Mutations in a nanobody directed at a conserved Lactobacillaceae protein

A methionine on a helix lay at the heart of the site, with other nonpolar residues on one side and acidic residues on the other. The target was a conserved cytosolic protein from Lactobacillaceae, possibly a single domain of it, and the binder was a nanobody. All structures and effects on binding were computed, not measured.

Target sequence: MNNYSYPIFPDWSKEELMDMMALYNAVESAYEDANGVNAEKVVKLYNRFREINPAKMEQKQIDRDFQNISDYSIYKTFQAATKAKTKNIRM

Starting nanobody: QVQLQESGGGLVQAGGSLRLTCALSERAARRSAQGWFRQPPGKEREFVASLIVVIDEAHYTDSVKGRFTISRDNAENTLYLQMNSLKTEDTAVYYCAAFRDAETFDESGVAYWGQGTQVTVSS

Predicted structure:
């Protein structure tokens, strides 16, 4: 597990862990892929992230830690997705 | 920029073994899943194996189950494919891959490809 450097909380269930990984992958795609990532998928995954981590301080800590590792912002990706005029967004 | 680099291919007799190695860049290693594809002569590239790193869960195509093992060395960002009991039909160019997510393991789900390494199994 130690080679996966993105934030992992030990009390996440397997399902929650997979949903968090899906969000991280979607944000990576938004920054890295030429075709970007589906905006509706980003919004759904972000909403799930808030359900898994309802405390705002936890949400901010995860976003900060993810950004320190990847240079990518979860929150800015979500904002772009909510404002999207197209199916996909790119960051 | 090269994100994955395979090595360890070669010529081996049927029944033999080979261990393929894939050096992962930091970016490729951070992806939730990595795996191997192969392209047999005159055929389309096909899925061989994947590993979802965080939960240490491996998936294999039916034809290699019990003979091939995917694994990863966390300290060196190195993905392996141990291939035992090789058959002539395992002859292919083998590609390392990093997936966009842990859900889609066909070619369309690949974010980064390696350059390929030739494996030839003689009778």
């Amino acid at each position: 597990m130690n080679n996966y450097s993105y934030p992992i909380f030990p009390d996440w269930s397997k399902e929650e862990l997979m949903d968090m990984m899906a969000l991280y992958n979607a944000v990576e795609s938004a920054y890295e892929d030429a075709n970007g990532v589906n905006a509706e998928k980003v919004v759904k995954l972000y909403n799930r992230f808030r359900e898994i981590n309802p405390a705002k301080m936890e949400q901010k800590q995860i976003d900060r830690d993810f950004q320190n590792i990847s240079d990518y912002s979860i929150y800015k990706t979500f904002q772009a997705a909510t404002k999207a005029k197209t199916k996909n967004i790119r960051m | 920029q090269v994100q994955l680099q395979e090595s360890g291919g070669g010529l081996v007799q049927a029944g033999g073994s080979l261990r393929l190695t894939c050096a992962l860049s930091e970016r490729a290693a951070r992806r939730s899943a990595q795996g191997w594809f192969r392209q047999p002569p005159g055929k389309e590239r096909e899925f061989v194996a994947s590993l979802i790193v965080v939960i240490d869960e491996a998936h294999y195509t039916d034809s290699v189950k019990g003979r091939f093992t995917i694994s990863r060395d966390n300290a060196e960002n190195t993905l392996y494919l141990q291939m035992n009991s090789l058959k002539t039909e395992d002859t292919a160019v083998y590609y390392c891959a990093a997936f966009r997510d842990a859900e889609t393991f066909d070619e369309s789900g690949v974010a980064y490809w390696g350059q390929g390494t030739q494996v030839t199994v003689s009778s």

Numbering ran sequentially along each chain, not by an antibody scheme. Each mutant was compared with its parent, the best design up to that point.

The first mutant carried V54G in CDR2, where valine packed against target Y4, L17 and M21. In the model, it appeared far worse at binding. No reliable pose emerged, and the parent was kept. Glycine probably left this hydrophobic patch uncovered and loosened the loop.

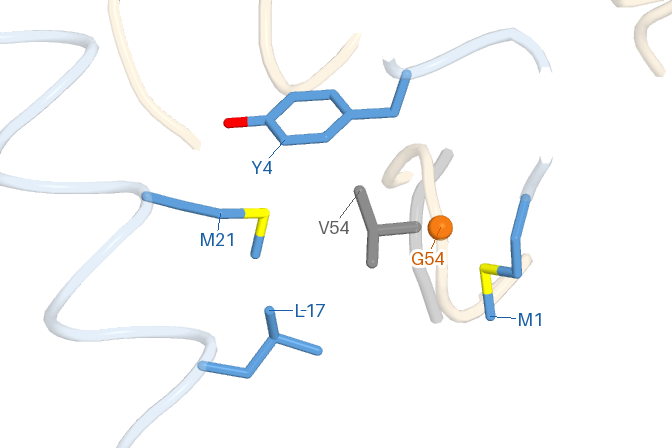
V54G laid onto the parent's pose near target Y4, L17 and M21, with the old side chain gray, the new one orange and target residues blue. Here and below, any dashes link polar atoms that lie close in one sampled model; the discussion ignores those that don't recur across predictions.

V54N replaced the same valine and was paired with D101L in CDR3, where aspartate formed a salt bridge with target K41. This mutant was likely a poorer binder than the parent, and its placement was uncertain. A polar amide on the hydrophobic patch or the loss of the charge could have been responsible.

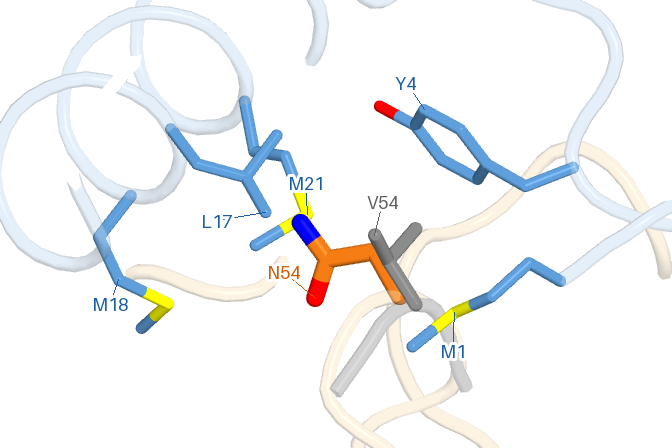
V54N laid onto the parent's pose near target Y4, L17, M18 and M21.

R31Y in CDR1 was combined with I55F in CDR2. The arginine formed salt bridges with target E28 and E32, while the isoleucine only grazed target K14, L17 and M18. The mutant was predicted to bind far more loosely, with no dependable pose. Tyrosine could not replace the positive charge, though the added bulk at 55 may also have mattered.

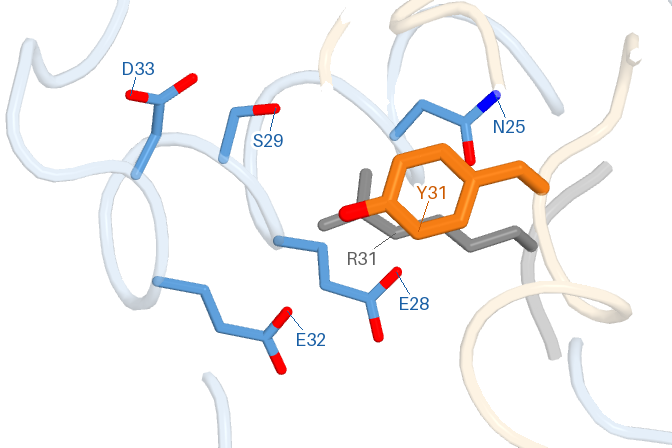
R31Y near target N25, E28, E32 and D33.

R30F changed a CDR1 arginine that packed against target Y6 and hydrogen-bonded to it. Predicted affinity decreased relative to the parent. The complex was too uncertain to show why, but a broad, rigid ring may have fitted poorly there.

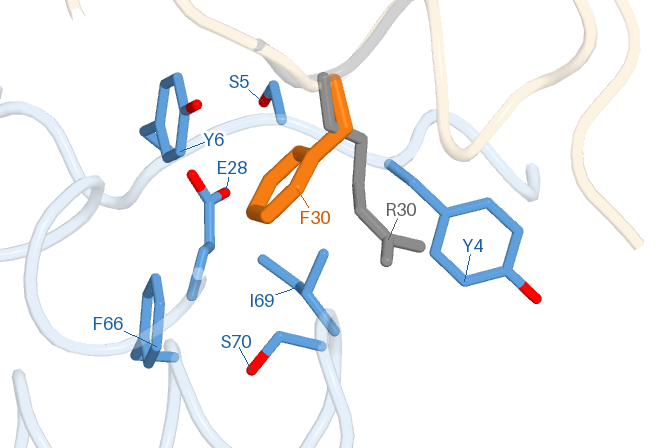
R30F near target Y6, I69 and S70.

R100N and Y112W altered two CDR3 residues, which made a salt bridge with target D33 and a hydrogen bond with target E32, respectively. Introducing them gave much looser predicted binding and no settled pose. Both disturbed partners of the acidic patch, and their effects could not be separated.

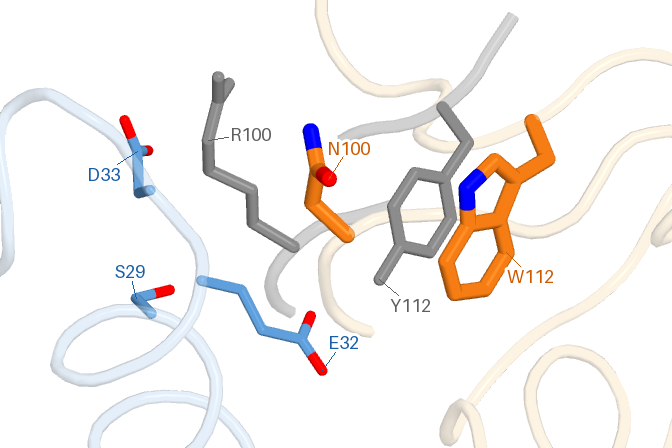
R100N and Y112W near target S29, E32 and D33.

I52F enlarged a CDR2 residue that rested on target M18. It made for a worse binder in the prediction. No trustworthy contacts were obtained, but the ring may have crowded a space that accommodated isoleucine.

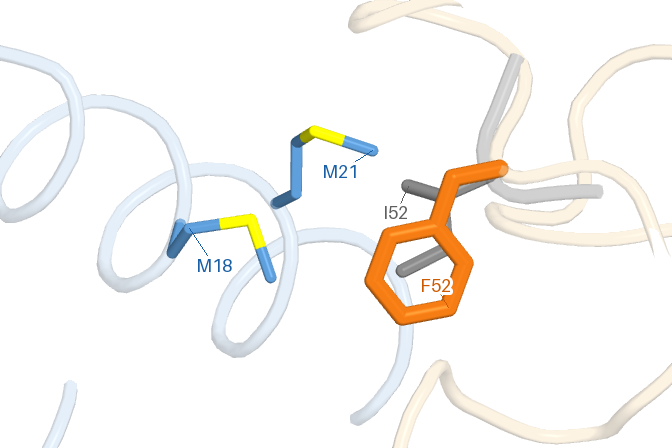
I52F near target M18 and M21.

D101I replaced only the aspartate that paired with target K41. The modelled mutant appeared far worse at binding and could not be placed with confidence. A branched hydrophobic side chain probably suited the polar surroundings poorly, consistent with the earlier mutant containing D101L.

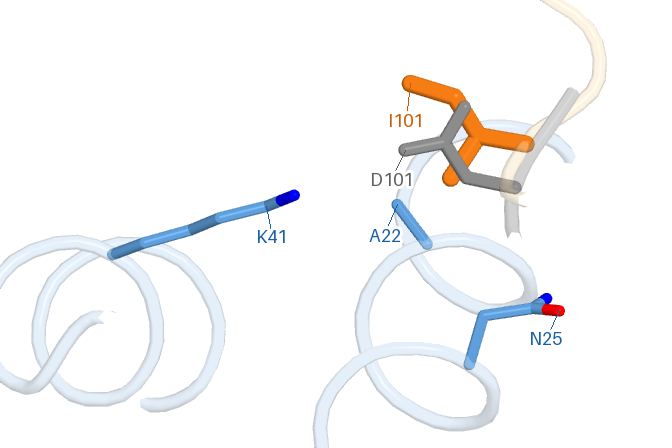
D101I near target A22, N25 and K41.

E57L in CDR2 removed a salt bridge with target K14, and the accompanying Y112E replaced the hydrogen-bond donor to target E32. The result was likely a far poorer binder, without a credible pose. The new glutamate may have been repelled by the acidic patch, although the lost salt bridge could also have contributed.

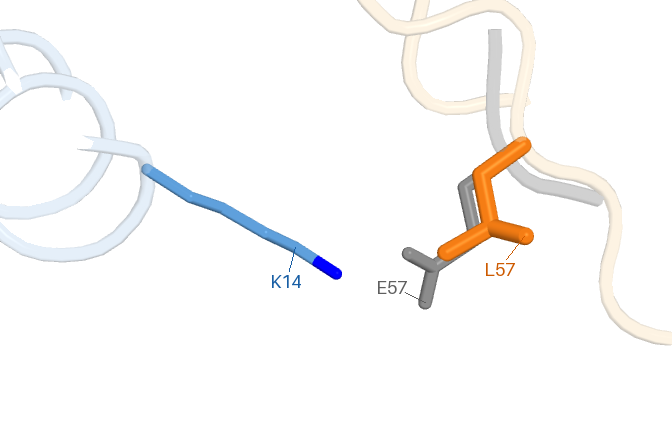
E57L laid onto the parent's pose beside target K14.

R31Y was next paired with E57D, changing the partner of target E28 and E32 and shortening the partner of target K14. This mutant was predicted to bind much more loosely, and its position was unresolved. Both mutants containing R31Y had thus fared badly, which suggested a need for the arginine, although neither isolated it.

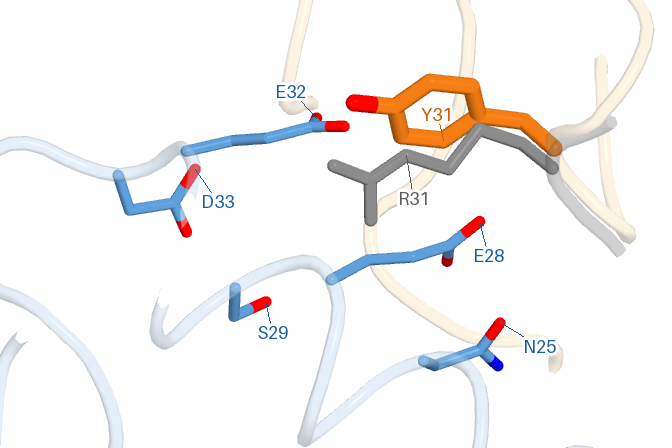
R31Y laid onto the parent's pose near target E28, E32 and D33.

S32N in CDR1 was combined with D56S in CDR2. The serine at 32 packed on target M21 and hydrogen-bonded to target N25, whereas the aspartate had no lasting target contact. Predicted affinity increased greatly, and this mutant became the parent. Binder N32 kept the M21 contact without the hydrogen bond, S56 still made no stable contact, and I55 now packed on target M18. A small shift toward the methionines may have improved the fit.

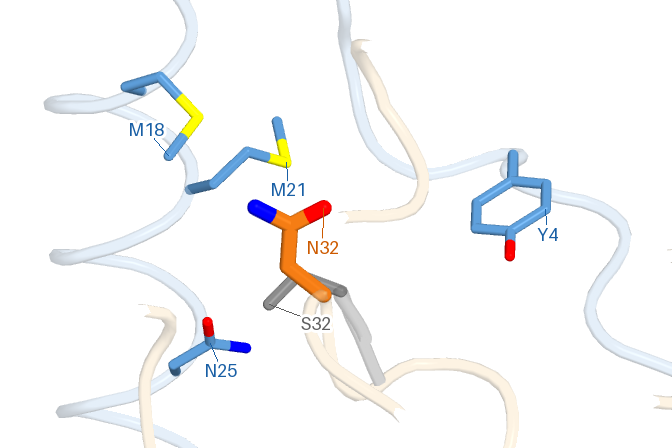
S32N near target M18, M21 and N25.

N32S then reverted the asparagine lying against target M21, leaving D56S in place. Introducing it gave far looser predicted binding, so the parent was retained. The hydrogen bond to target N25 returned, but binder I55 lost its packing on target M18. The preceding gain therefore depended on asparagine, and that packing may have been worth more than the hydrogen bond.

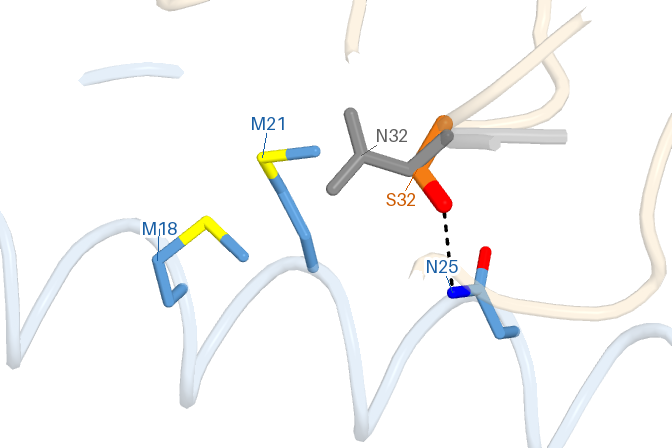
N32S near target M18, M21 and N25.

The same N32S reversion was combined with A102F in CDR3, where alanine only brushed target M18. The pair made for a better predicted binder and was carried forward. Binder F102 packed on target M18, M21 and A22, while S32 hydrogen-bonded to target N25. Binder R30, V54 and D101 gained packing on target S70, I8 and N25, respectively, and binder R27, I52 and I55 lost packing on target E32, M18 and K14. Since N32S alone had been unfavorable, the gain was attributable to A102F, whose ring probably covered nonpolar helix surface beyond the reach of alanine.

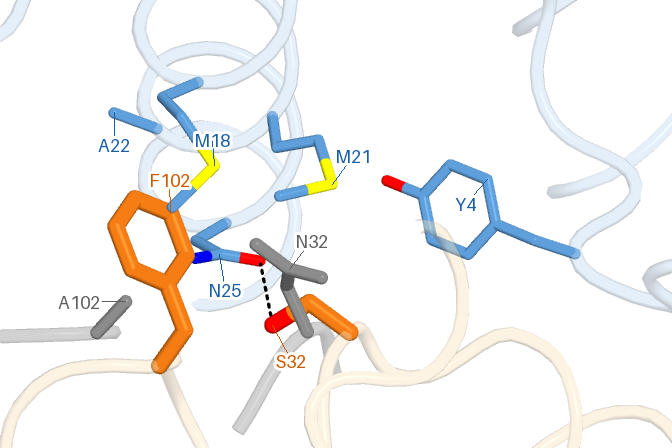
N32S and A102F near target M18, M21, A22 and N25.

R27F and S32R were both in CDR1. The arginine at 27 by then lay only lightly against target E32 and Y72, and the serine bonded to target N25. In the model, the mutant appeared far worse at binding, with no convincing pose. Arginine may have been too long for position 32, but an effect of R27F could not be excluded.

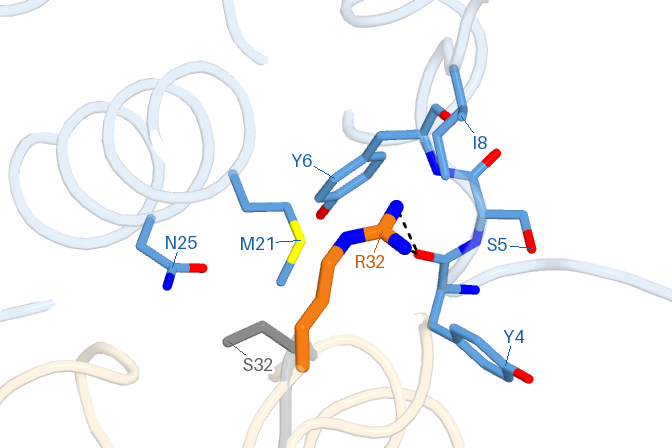
S32R near target Y4, Y6, M21 and N25.

R30L replaced the arginine that hydrogen-bonded to target Y6 and packed on Y6 and S70. This mutant was likely a better binder and became the parent. Leucine packed on target Y6 and I69. Binder R27 gained a hydrogen bond to the backbone of target S70 and packing on Y72, while binder V54 lost contact with target I8. The hydrogen bond to Y6 was evidently dispensable, and leucine seemed to fit this nonpolar spot in a way the larger phenylalanine had not.

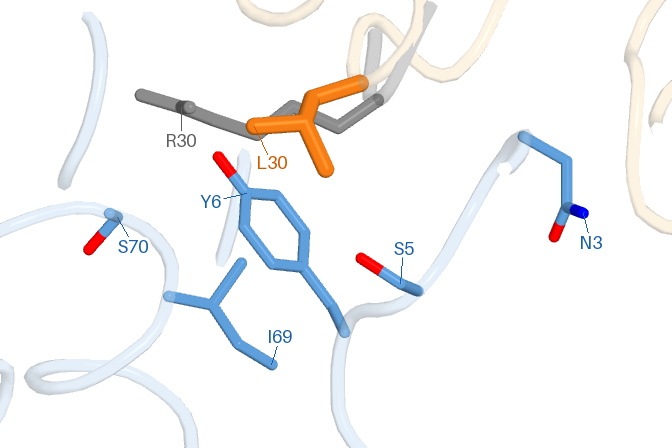
R30L near target Y6, I69 and S70.

S32Q and Y112F changed the binder's hydrogen-bond partners of target N25 and E32, respectively. The mutant was predicted to bind far more loosely and had no reliable placement. Glutamine may have crowded position 32, and phenylalanine lacked the hydroxyl that bonded to E32; either could explain the result.

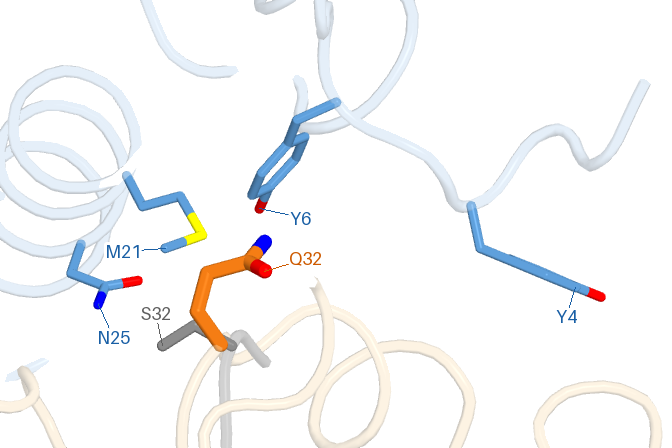
S32Q near target Y4, Y6, M21 and N25.

L30K replaced the leucine on target Y6 and I69, together with D101Y at the aspartate now packed against target N25. Predicted affinity decreased sharply, and the pose was uncertain. Lysine returned a charge to a nonpolar spot and tyrosine added bulk at 101, but their contributions were not separated.

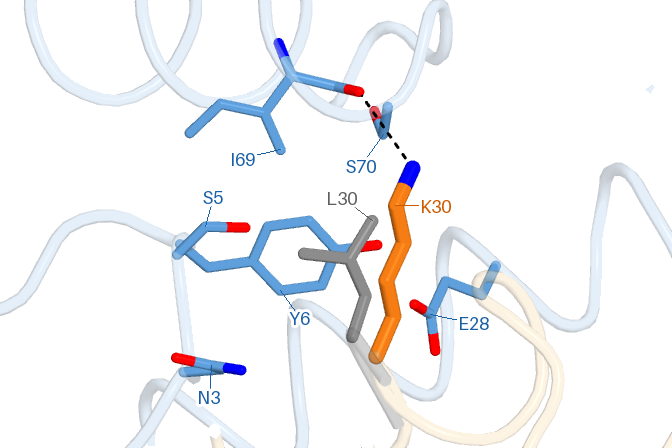
L30K near target Y6, I69 and S70.

The best design overall was the mutant carrying R30L, D56S and A102F. It was predicted to bind far better than the starting nanobody, with a confidently modelled interface. D56S was carried along without evidence of a benefit of its own.

Final nanobody: QVQLQESGGGLVQAGGSLRLTCALSERAALRSAQGWFRQPPGKEREFVASLIVVISEAHYTDSVKGRFTISRDNAENTLYLQMNSLKTEDTAVYYCAAFRDFETFDESGVAYWGQGTQVTVSS

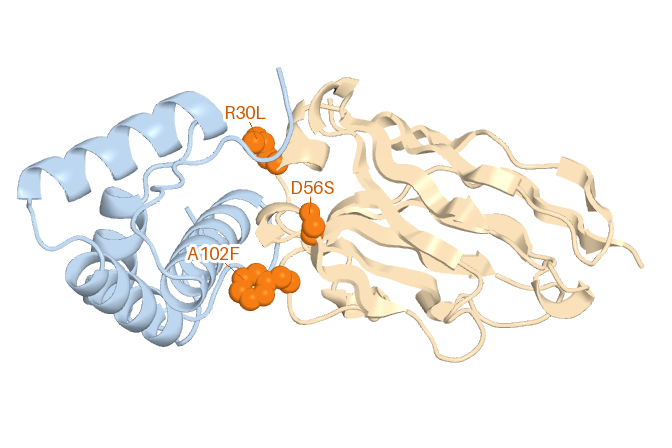
The final complex, with the target pale blue, the binder pale orange and side chains that differ from the start as orange spheres.

The predictions favored nonpolar side chains of suitable size over the target's hydrophobic surface: valine at binder 54 against target Y4, L17 and M21, phenylalanine at 102 across target M18, M21 and A22, and leucine at 30 against target Y6 and I69. Binder I55 added packing on M18. At the acidic patch, they favored keeping binder R31, R100 and Y112 opposite target E28, E32 and D33, although these were changed only in double mutants. Small polar residues suited binder 32 and 101, near target N25.

The clearest changes to avoid were glycine at 54, phenylalanine at 30 or 52, and isoleucine at 101. Long side chains at 32, tyrosine at 31 and replacements for Y112 also appeared unfavorable, with less certainty because each came with another mutation.